Designing a minibinder for a Chelatococcus chaperone domain protein

The binder covers a helical surface of the ubiquinol-cytochrome c chaperone domain-containing protein from Chelatococcus, where hydrophobic side chains lie among polar and charged ones. All structures here are computed, and every effect on binding comes from calculation rather than experiment.

Target sequence: MILSFLRRRRPNDVIEDLYQRVARAARQPALFLELGFPDTAEGRFEALVLHVALIVRRLNALSAPAPDAGQDLVDVMFRELDRALRELGTSDLAVPKRMKALAGIFNDRMRRYAAAVDAGDETELRRLLAVRLGEPAERHAALAAYVRASAADLDGLDFDALLQRPDPFPPAVRFVERT

Starting binder, 77 residues: MSYEELHRRSMTRWLRRALARIARRAKRRGMSEEEAIDQVLHILQHDMPGEYAPSDVTAEDAEEIVRRVYRSDEEED

Predicted complex (target, then binder):
Amino acid sequence: MILSFLRRRRPNDVIEDLYQRVARAARQPALFLELGFPDTAEGRFEALVLHVALIVRRLNALSAPAPDAGQDLVDVMFRELDRALRELGTSDLAVPKRMKALAGIFNDRMRRYAAAVDAGDETELRRLLAVRLGEPAERHAALAAYVRASAADLDGLDFDALLQRPDPFPPAVRFVERT
Amino acid sequence: MSYEELHRRSMTRWLRRALARIARRAKRRGMSEEEAIDQVLHILQHDMPGEYAPSDVTAEDAEEIVRRVYRSDEEED
Repeated sequence: MILSFLRRRRPNDVIEDLYQRVARAARQPALFLELGFPDTAEGRFEALVLHVALIVRRLNALSAPAPDAGQDLVDVMFRELDRALRELGTSDLAVPKRMKALAGIFNDRMRRYAAAVDAGDETELRRLLAVRLGEPAERHAALAAYVRASAADLDGLDFDALLQRPDPFPPAVRFVERT
Repeated sequence: MSYEELHRRSMTRWLRRALARIARRAKRRGMSEEEAIDQVLHILQHDMPGEYAPSDVTAEDAEEIVRRVYRSDEEED
């Protein structure tokens, strides 16, 4: 039985696979239906950026070569955003301006979410969510809990475990409020 | 590595690829090398509103990207 070729993975495939798992987590329906992300292109971008920021935060905190994997993950995201813009009809000449705007937003979110999570600053985390999602901060308690749990789960993973974890984020439905 | 450095490196890599794609299209459309350089420099210098998205791509880098595309019997993406 020749199972050996099914076990071989190229380095590019590992980070691309991680990106797809992160992007899948960012599309969990409960994030939009219950936890406050607008179900719009902008809201889907905000959800993606939040999840990528949390992974990069963890990779950047691990020993080499994990920060390089964080670099590669952001490269994959930029390629996928570029492709998405072109598929929606953005001309090659217009893509750089659009991408600079998206990249600037991501740069801001990556720093601010990481800082709020690292500080354990619930007030700042909810403020960041309110400003970008367009709902009052008090409505983001459940989403903030999801973010904190996600960060805590990631903090428990070493580099190899993170690369291999099928679902690196908890199910968002777990954070839907029930009484 | 700082988040700013990580972001700058990713922006640099992506922008180099984007400019090369633009140069390949200019070449396919029959634009001269000089016309393609002018086009790419205009795009590089075009400032965008909003958050900072800095890169390490210089005007000299952008010219070299175009010249490399025009010298090659290119492979298309």

The binder's first helix runs from the target's M110 and R111, past Q71, V74 and F78, to D82 and D92. Its second helix and the following loop lie near the target's L93, P96 and K100. Each trial mutates the current lead, meaning the best design so far, beginning with this one.

1. Together, E4->A and I22->T would impair recognition of the target. True? True, recognition is predicted to suffer. Both sit in the binder's first helix. E4 forms a salt bridge with the target's R111, which alanine cannot replace, and I22 rests against the target's D92 and L93, whereas threonine only grazes D92. Binder W14 also loses its hydrogen bond to target D82. Either mutation could be responsible.

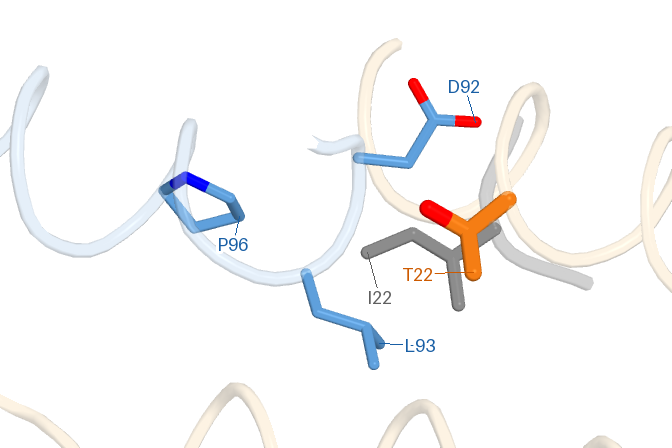
I22->T beside target D92, L93 and P96, with the old side chain gray, the new one orange and target residues blue. In every panel, a dashed line is a polar contact in that particular model; some don't hold up in repeat predictions, and the text doesn't count them.

2. Would swapping the current lead for the W14->L variant improve our hit? No, the prediction is a large setback. Midway along the first helix, W14 lies against the target's F78, V95, P96 and M99 and hydrogen-bonds to D82. With leucine, no reliable bound arrangement emerges. Leucine is hydrophobic too, so the site probably needs the broad ring, its hydrogen-bond donor, or both.

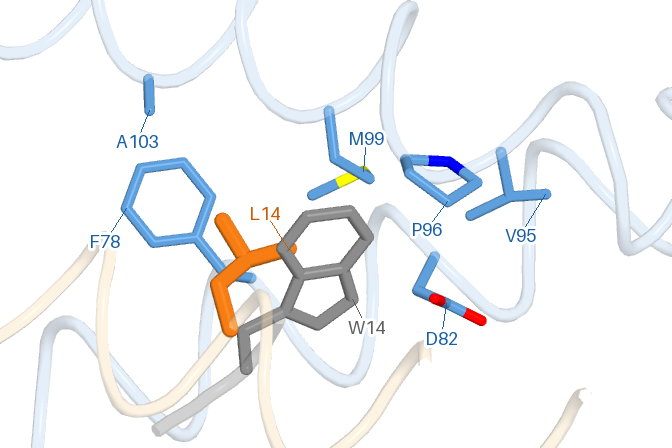
W14->L among target F78, D82, V95, P96 and M99.

3. Should I expect Y52->D to leave binding intact, or change it? Expect a change for the better. Either residue at this loop position only brushes the target's G104 and N107, so direct contacts do not explain the gain. Elsewhere, binder M11 now meets target A103, and the backbone of binder P49 hydrogen-bonds to target K100, suggesting that the loop settles differently. Y52->D enters the current lead.

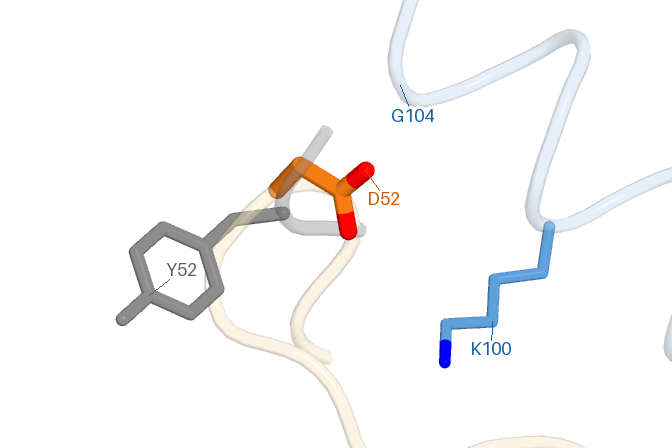
Y52->D near target K100 and G104.

4. How should the D47->G variant be ranked against the current lead? Below it in predicted binding. D47, in the second helix, leans against the target's K97, while glycine scarcely reaches K97 or K100. Binder M11 and W14 pick up contacts, but M11 leaves target A103, binder M48 leaves target P96, and the hydrogen bond from P49 to target K100 disappears. Glycine may loosen the helix end that positions these neighbours.

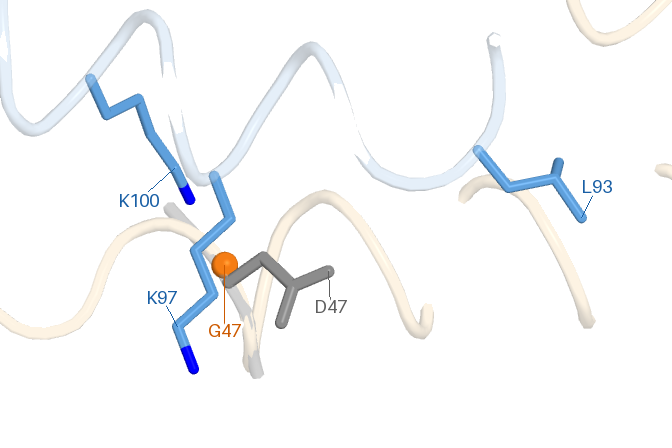
D47->G near target L93, K97 and K100.

5. How would you characterise the impact of L6->A on the bound state? The modelled complex is greatly destabilised. L6, early in the first helix, nestles against the target's Q71, V74 and M110. Alanine keeps only the backbone hydrogen bond to Q71. Binder Y3 also loses target V56, and binder H7 its hydrogen bond to target A103, so leucine's hydrophobic bulk appears to seat this whole end of the helix.

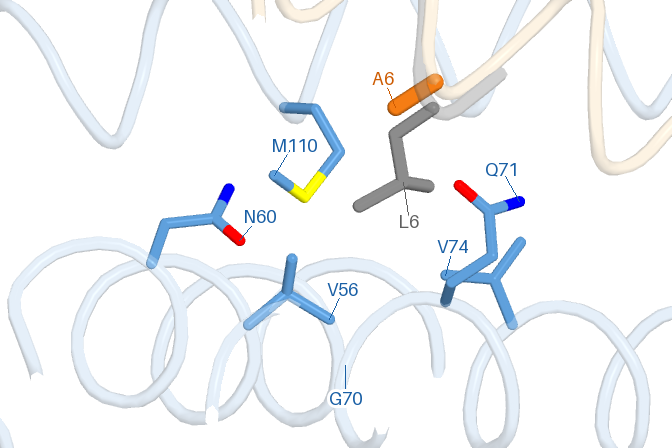
L6->A beside target Q71, V74 and M110.

6. How does the variant with S10->F and D52->I stack up against the current lead? Far behind it in predicted binding. In the first helix, S10 hydrogen-bonds to the target's Q71 and D75 and touches F78, while D52 in the loop makes only glancing contact. The variant has no dependable placement on the target. Phenylalanine cannot make serine's hydrogen bonds and may crowd the site, though the loop mutation could also contribute.

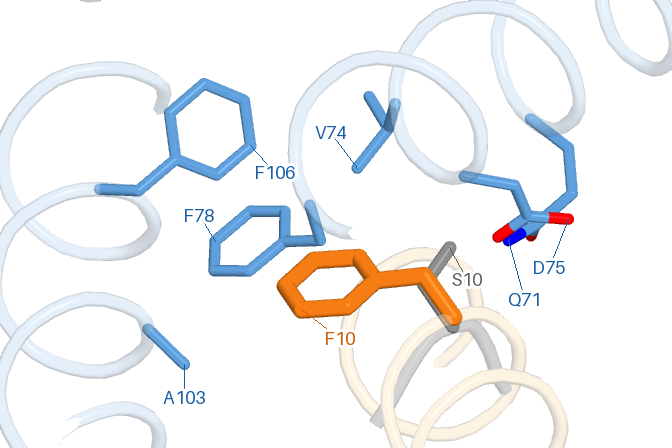
S10->F among target Q71, V74, D75 and F78.

7. Combining W14->Y and I43->Y would impair recognition of the target. True? True, the calculation points to poorer recognition. Tyrosine at 14 keeps tryptophan's contacts with the target's F78, P96 and M99 and a hydrogen bond to D82. In the second helix, tyrosine at 43 retains isoleucine's contact with target P96 and adds backbone partners for hydrogen bonding at L93 and K97. However, binder M11 shifts from target F78 and A103 to K100, and binder I22 leaves target D92. The larger residue at 43 or the smaller ring at 14 may disturb the fit.

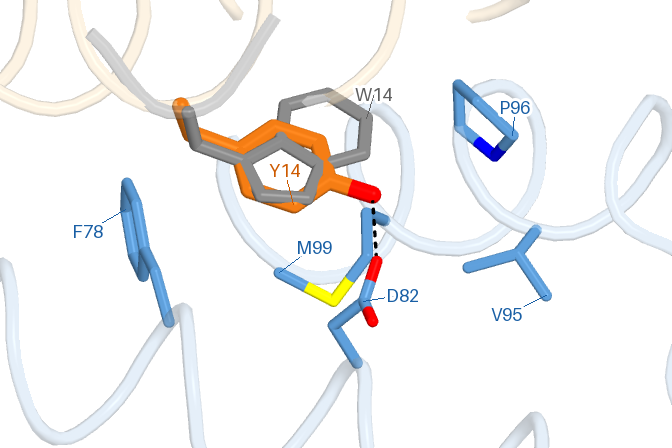
W14->Y among target F78, D82, P96 and M99.

8. Would swapping the current lead for the A53->G variant improve our hit? Yes, an improvement is predicted. A53, in the loop, touches the target's K100. Glycine has no lasting contact with the target, but binder P49 now rests against K100 instead. The more flexible backbone may let the loop lie more comfortably, which would make the benefit indirect. A53->G is carried forward.

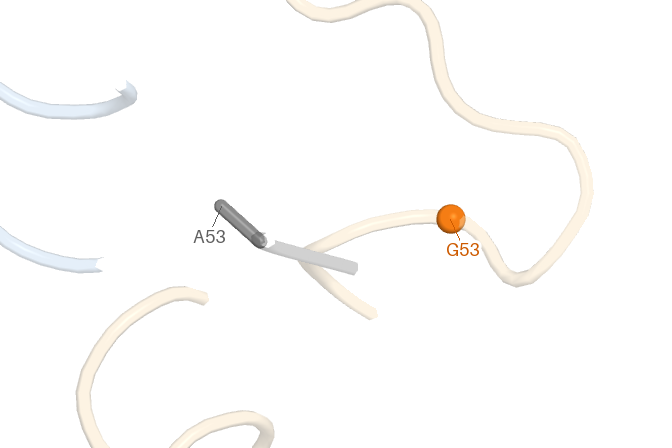
A53->G, with the old binder laid onto the new pose and no target residue near enough to draw.

9. Should I expect L6->Q to leave binding intact, or change it? Expect it to change for the worse. Glutamine keeps the contacts with the target's Q71 and adds hydrogen bonds to N60 and the backbone of P67. It gives up leucine's contacts with target V74 and M110, and binder M1 loses its backbone hydrogen bond to N60. The new polar bonds apparently cannot repay the lost hydrophobic packing.

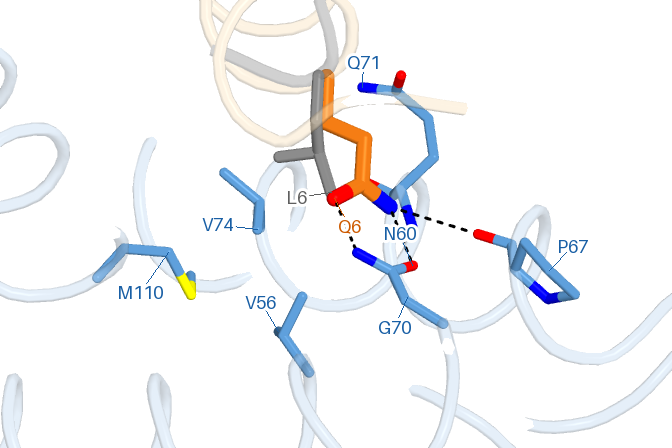
L6->Q among target N60, P67, Q71, V74 and M110.

10. How should the W14->E variant be ranked against the current lead? Far below it, by prediction. Tryptophan covers the target's F78, P96 and M99 and donates a hydrogen bond to D82, whereas the glutamate variant finds no convincing bound position. A carboxylate would be poorly suited to that hydrophobic patch and would probably repel D82. Like leucine, it offers neither a ring nor a donor.

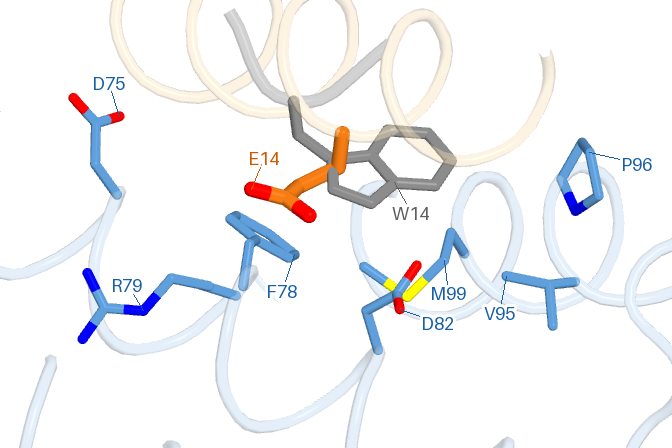
W14->E among target F78, D82, P96 and M99.

11. How would you characterise the impact of R21->G on the bound state? The bound state is predicted to be destabilised. R21, late in the first helix, lies along the target's R86 and D92, and glycine keeps no persistent contact. Although the mutation removes a positive charge close to R86, the lost reach across this largely acidic area, and perhaps a less stable helix, seem to matter more.

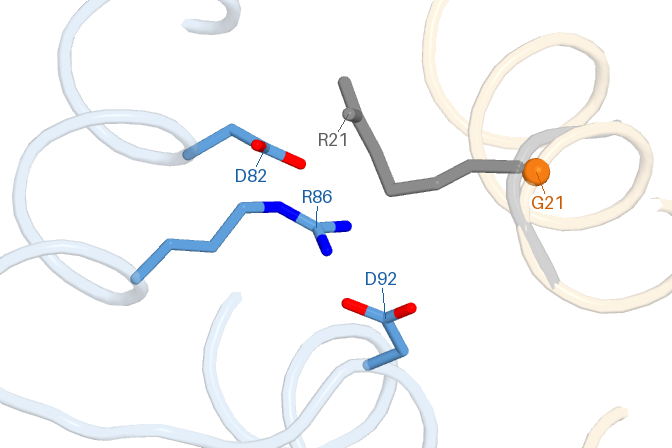
R21->G near target D82, R86 and D92.

12. How does the Y3->R variant stack up against the current lead? Its computed binding falls far behind. At the start of the first helix, Y3 spreads across the target's V56, M110, R111 and A114, while arginine retains only M110. Binder R21 gains a salt bridge to target D92, but M1 and R25 lose their contacts with target N60 and D92 respectively. Losing the ring's coverage is a likely cause, possibly aggravated by a positive charge near the target's R57 and R111.

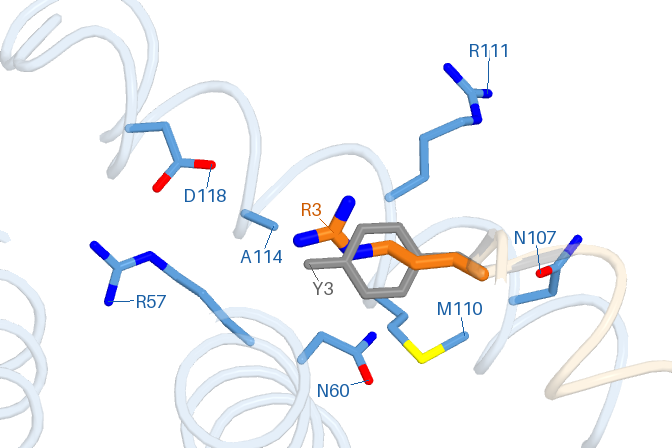
Y3->R among target R57, M110, R111 and A114.

13. D47->T with P54->A would impair recognition of the target. True? Not true; predicted recognition stays about steady. Threonine at 47 keeps aspartate's contact with the target's K97, reaches P96 and makes a backbone hydrogen bond to K100. In the loop, alanine at 54 has much less contact with K100 than proline, and binder M48 loses target P96. Gains and losses may cancel, and position 47 seems not to require a negative charge. The current lead is unchanged.

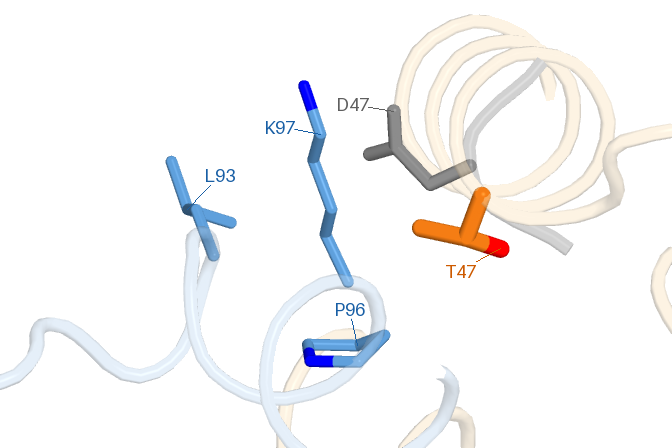
D47->T near target L93, P96 and K97.

14. Would swapping the current lead for the variant with H7->F and P49->A improve our hit? Yes, modelled binding improves. In the first helix, H7 touches the target's A103 and N107 and hydrogen-bonds to the A103 backbone. Phenylalanine gives up that bond but fits against target V74, F78, F106, N107 and M110, a mostly hydrophobic group. In the loop, alanine at 49 trades proline's packing against target K100 for a backbone hydrogen bond to it. The phenyl ring is a plausible source of the gain, but neither mutation is tested alone. Both join the current lead.

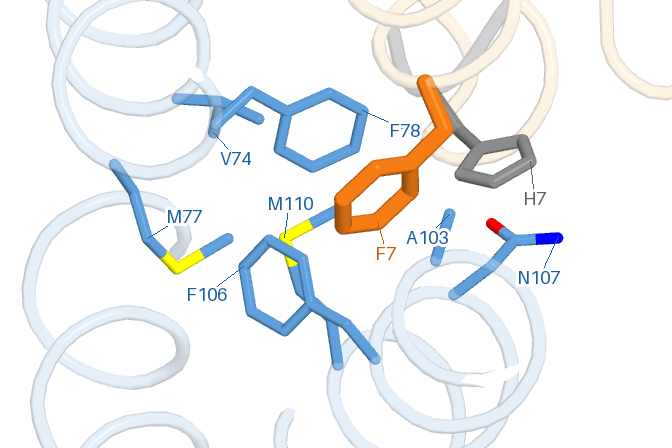
H7->F among target V74, F78, F106, N107 and M110.

15. Should I expect Y3->D to leave binding intact, or change it? The expected change is for the worse. Aspartate hydrogen-bonds to the target's N60 and still touches M110, but loses tyrosine's contacts with V56, R111 and A114. Since both a positive and a negative replacement fare poorly, the site seems to want the ring's broad surface more than a charge.

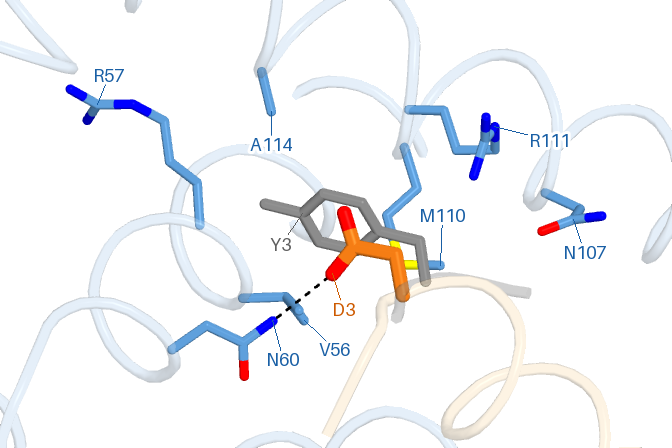
Y3->D among target V56, N60, M110, R111 and A114.

16. How should the R21->P variant be ranked against the current lead? Far below it in computed binding. Here R21 forms a salt bridge with the target's D82 and lies against R86 and D92, and proline keeps none of this. Some contacts appear elsewhere, but binder I22 and R25 lose target D92, and binder Q39 loses target L93. Proline probably distorts the helix, adding to the cost of removing arginine that glycine already suggests.

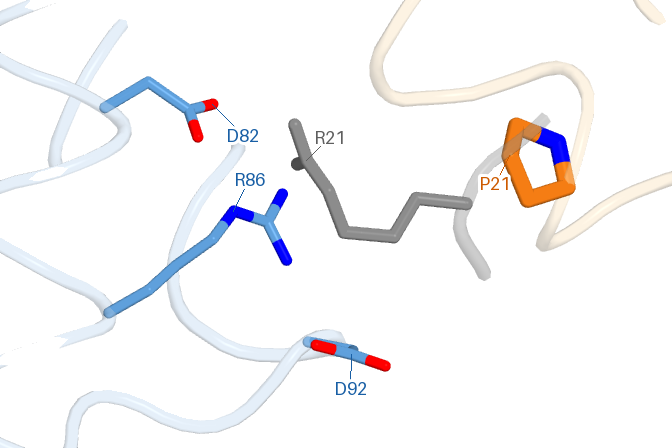
R21->P near target D82, R86 and D92.

17. How would you characterise the impact of L6->K with R13->Q on the bound state? A large destabilisation is predicted. Like glutamine at 6, lysine hydrogen-bonds to the target's N60 and P67 backbone and stays against Q71, but loses V74. Further along the first helix, R13's salt bridge with target D75 dwindles to a faint contact. Binder S10 gains packing against target V74 and D75, while binder R25 leaves target D92. Both mutations plausibly hurt, and their shares cannot be separated.

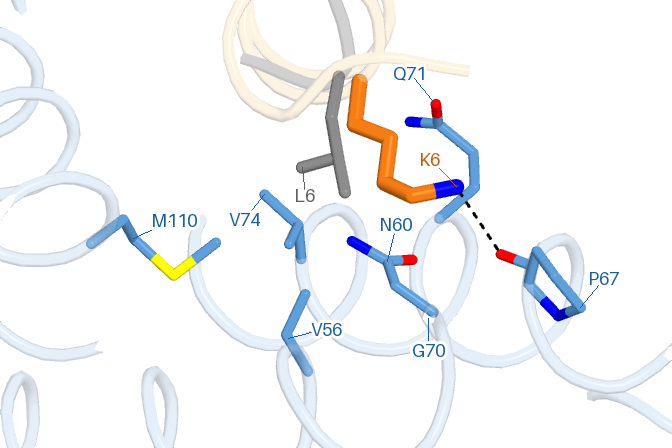
L6->K among target N60, P67, Q71 and V74.

The best design overall comes from trial 14 and carries H7->F, P49->A, Y52->D and A53->G. Its predicted binding is far better than that of the starting binder, and its interface is modelled with confidence.

Final binder: MSYEELFRRSMTRWLRRALARIARRAKRRGMSEEEAIDQVLHILQHDMAGEDGPSDVTAEDAEEIVRRVYRSDEEED

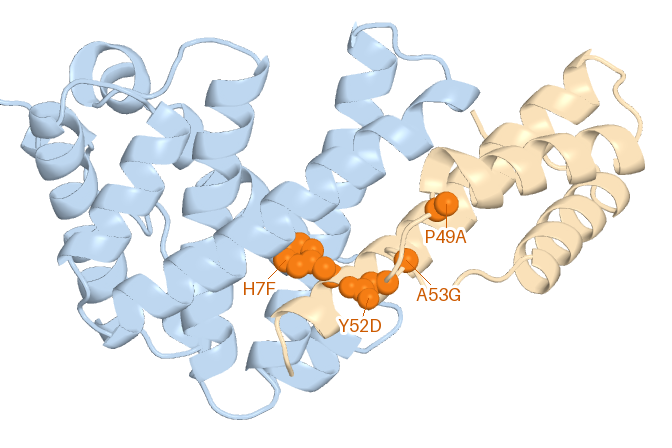
The final complex, with the target pale blue, the binder pale orange and side chains that differ from the start as orange spheres.

The predictions favor a first helix with large aromatic or hydrophobic side chains at its main contact points. Binder Y3 covers target V56, M110, R111 and A114, L6 meets target Q71 and V74, and W14 spans target F78, P96 and M99 while donating a hydrogen bond to D82. Phenylalanine at 7 appears to suit the patch around target F78, F106 and M110, although it is only tested with a second mutation.

Around these, the models favor keeping binder R21 near target D82 and D92. With less certainty, because the evidence comes from paired mutations, they favor a small hydrogen-bonding residue at 10, arginine at 13 facing target D75, glutamate at 4 facing target R111, and isoleucine at 22 and 43 near target L93 and P96. In the binder's loop, aspartate at 52 and glycine at 53 seem to help indirectly, by changing how their neighbours meet target K100.

The predictions argue against charged residues at binder positions 3 and 14, small or polar ones at 6, leucine at 14, glycine at 21 or 47, and proline at 21. They also disfavor giving up hydrophobic coverage at 3 or 6 in exchange for new hydrogen bonds.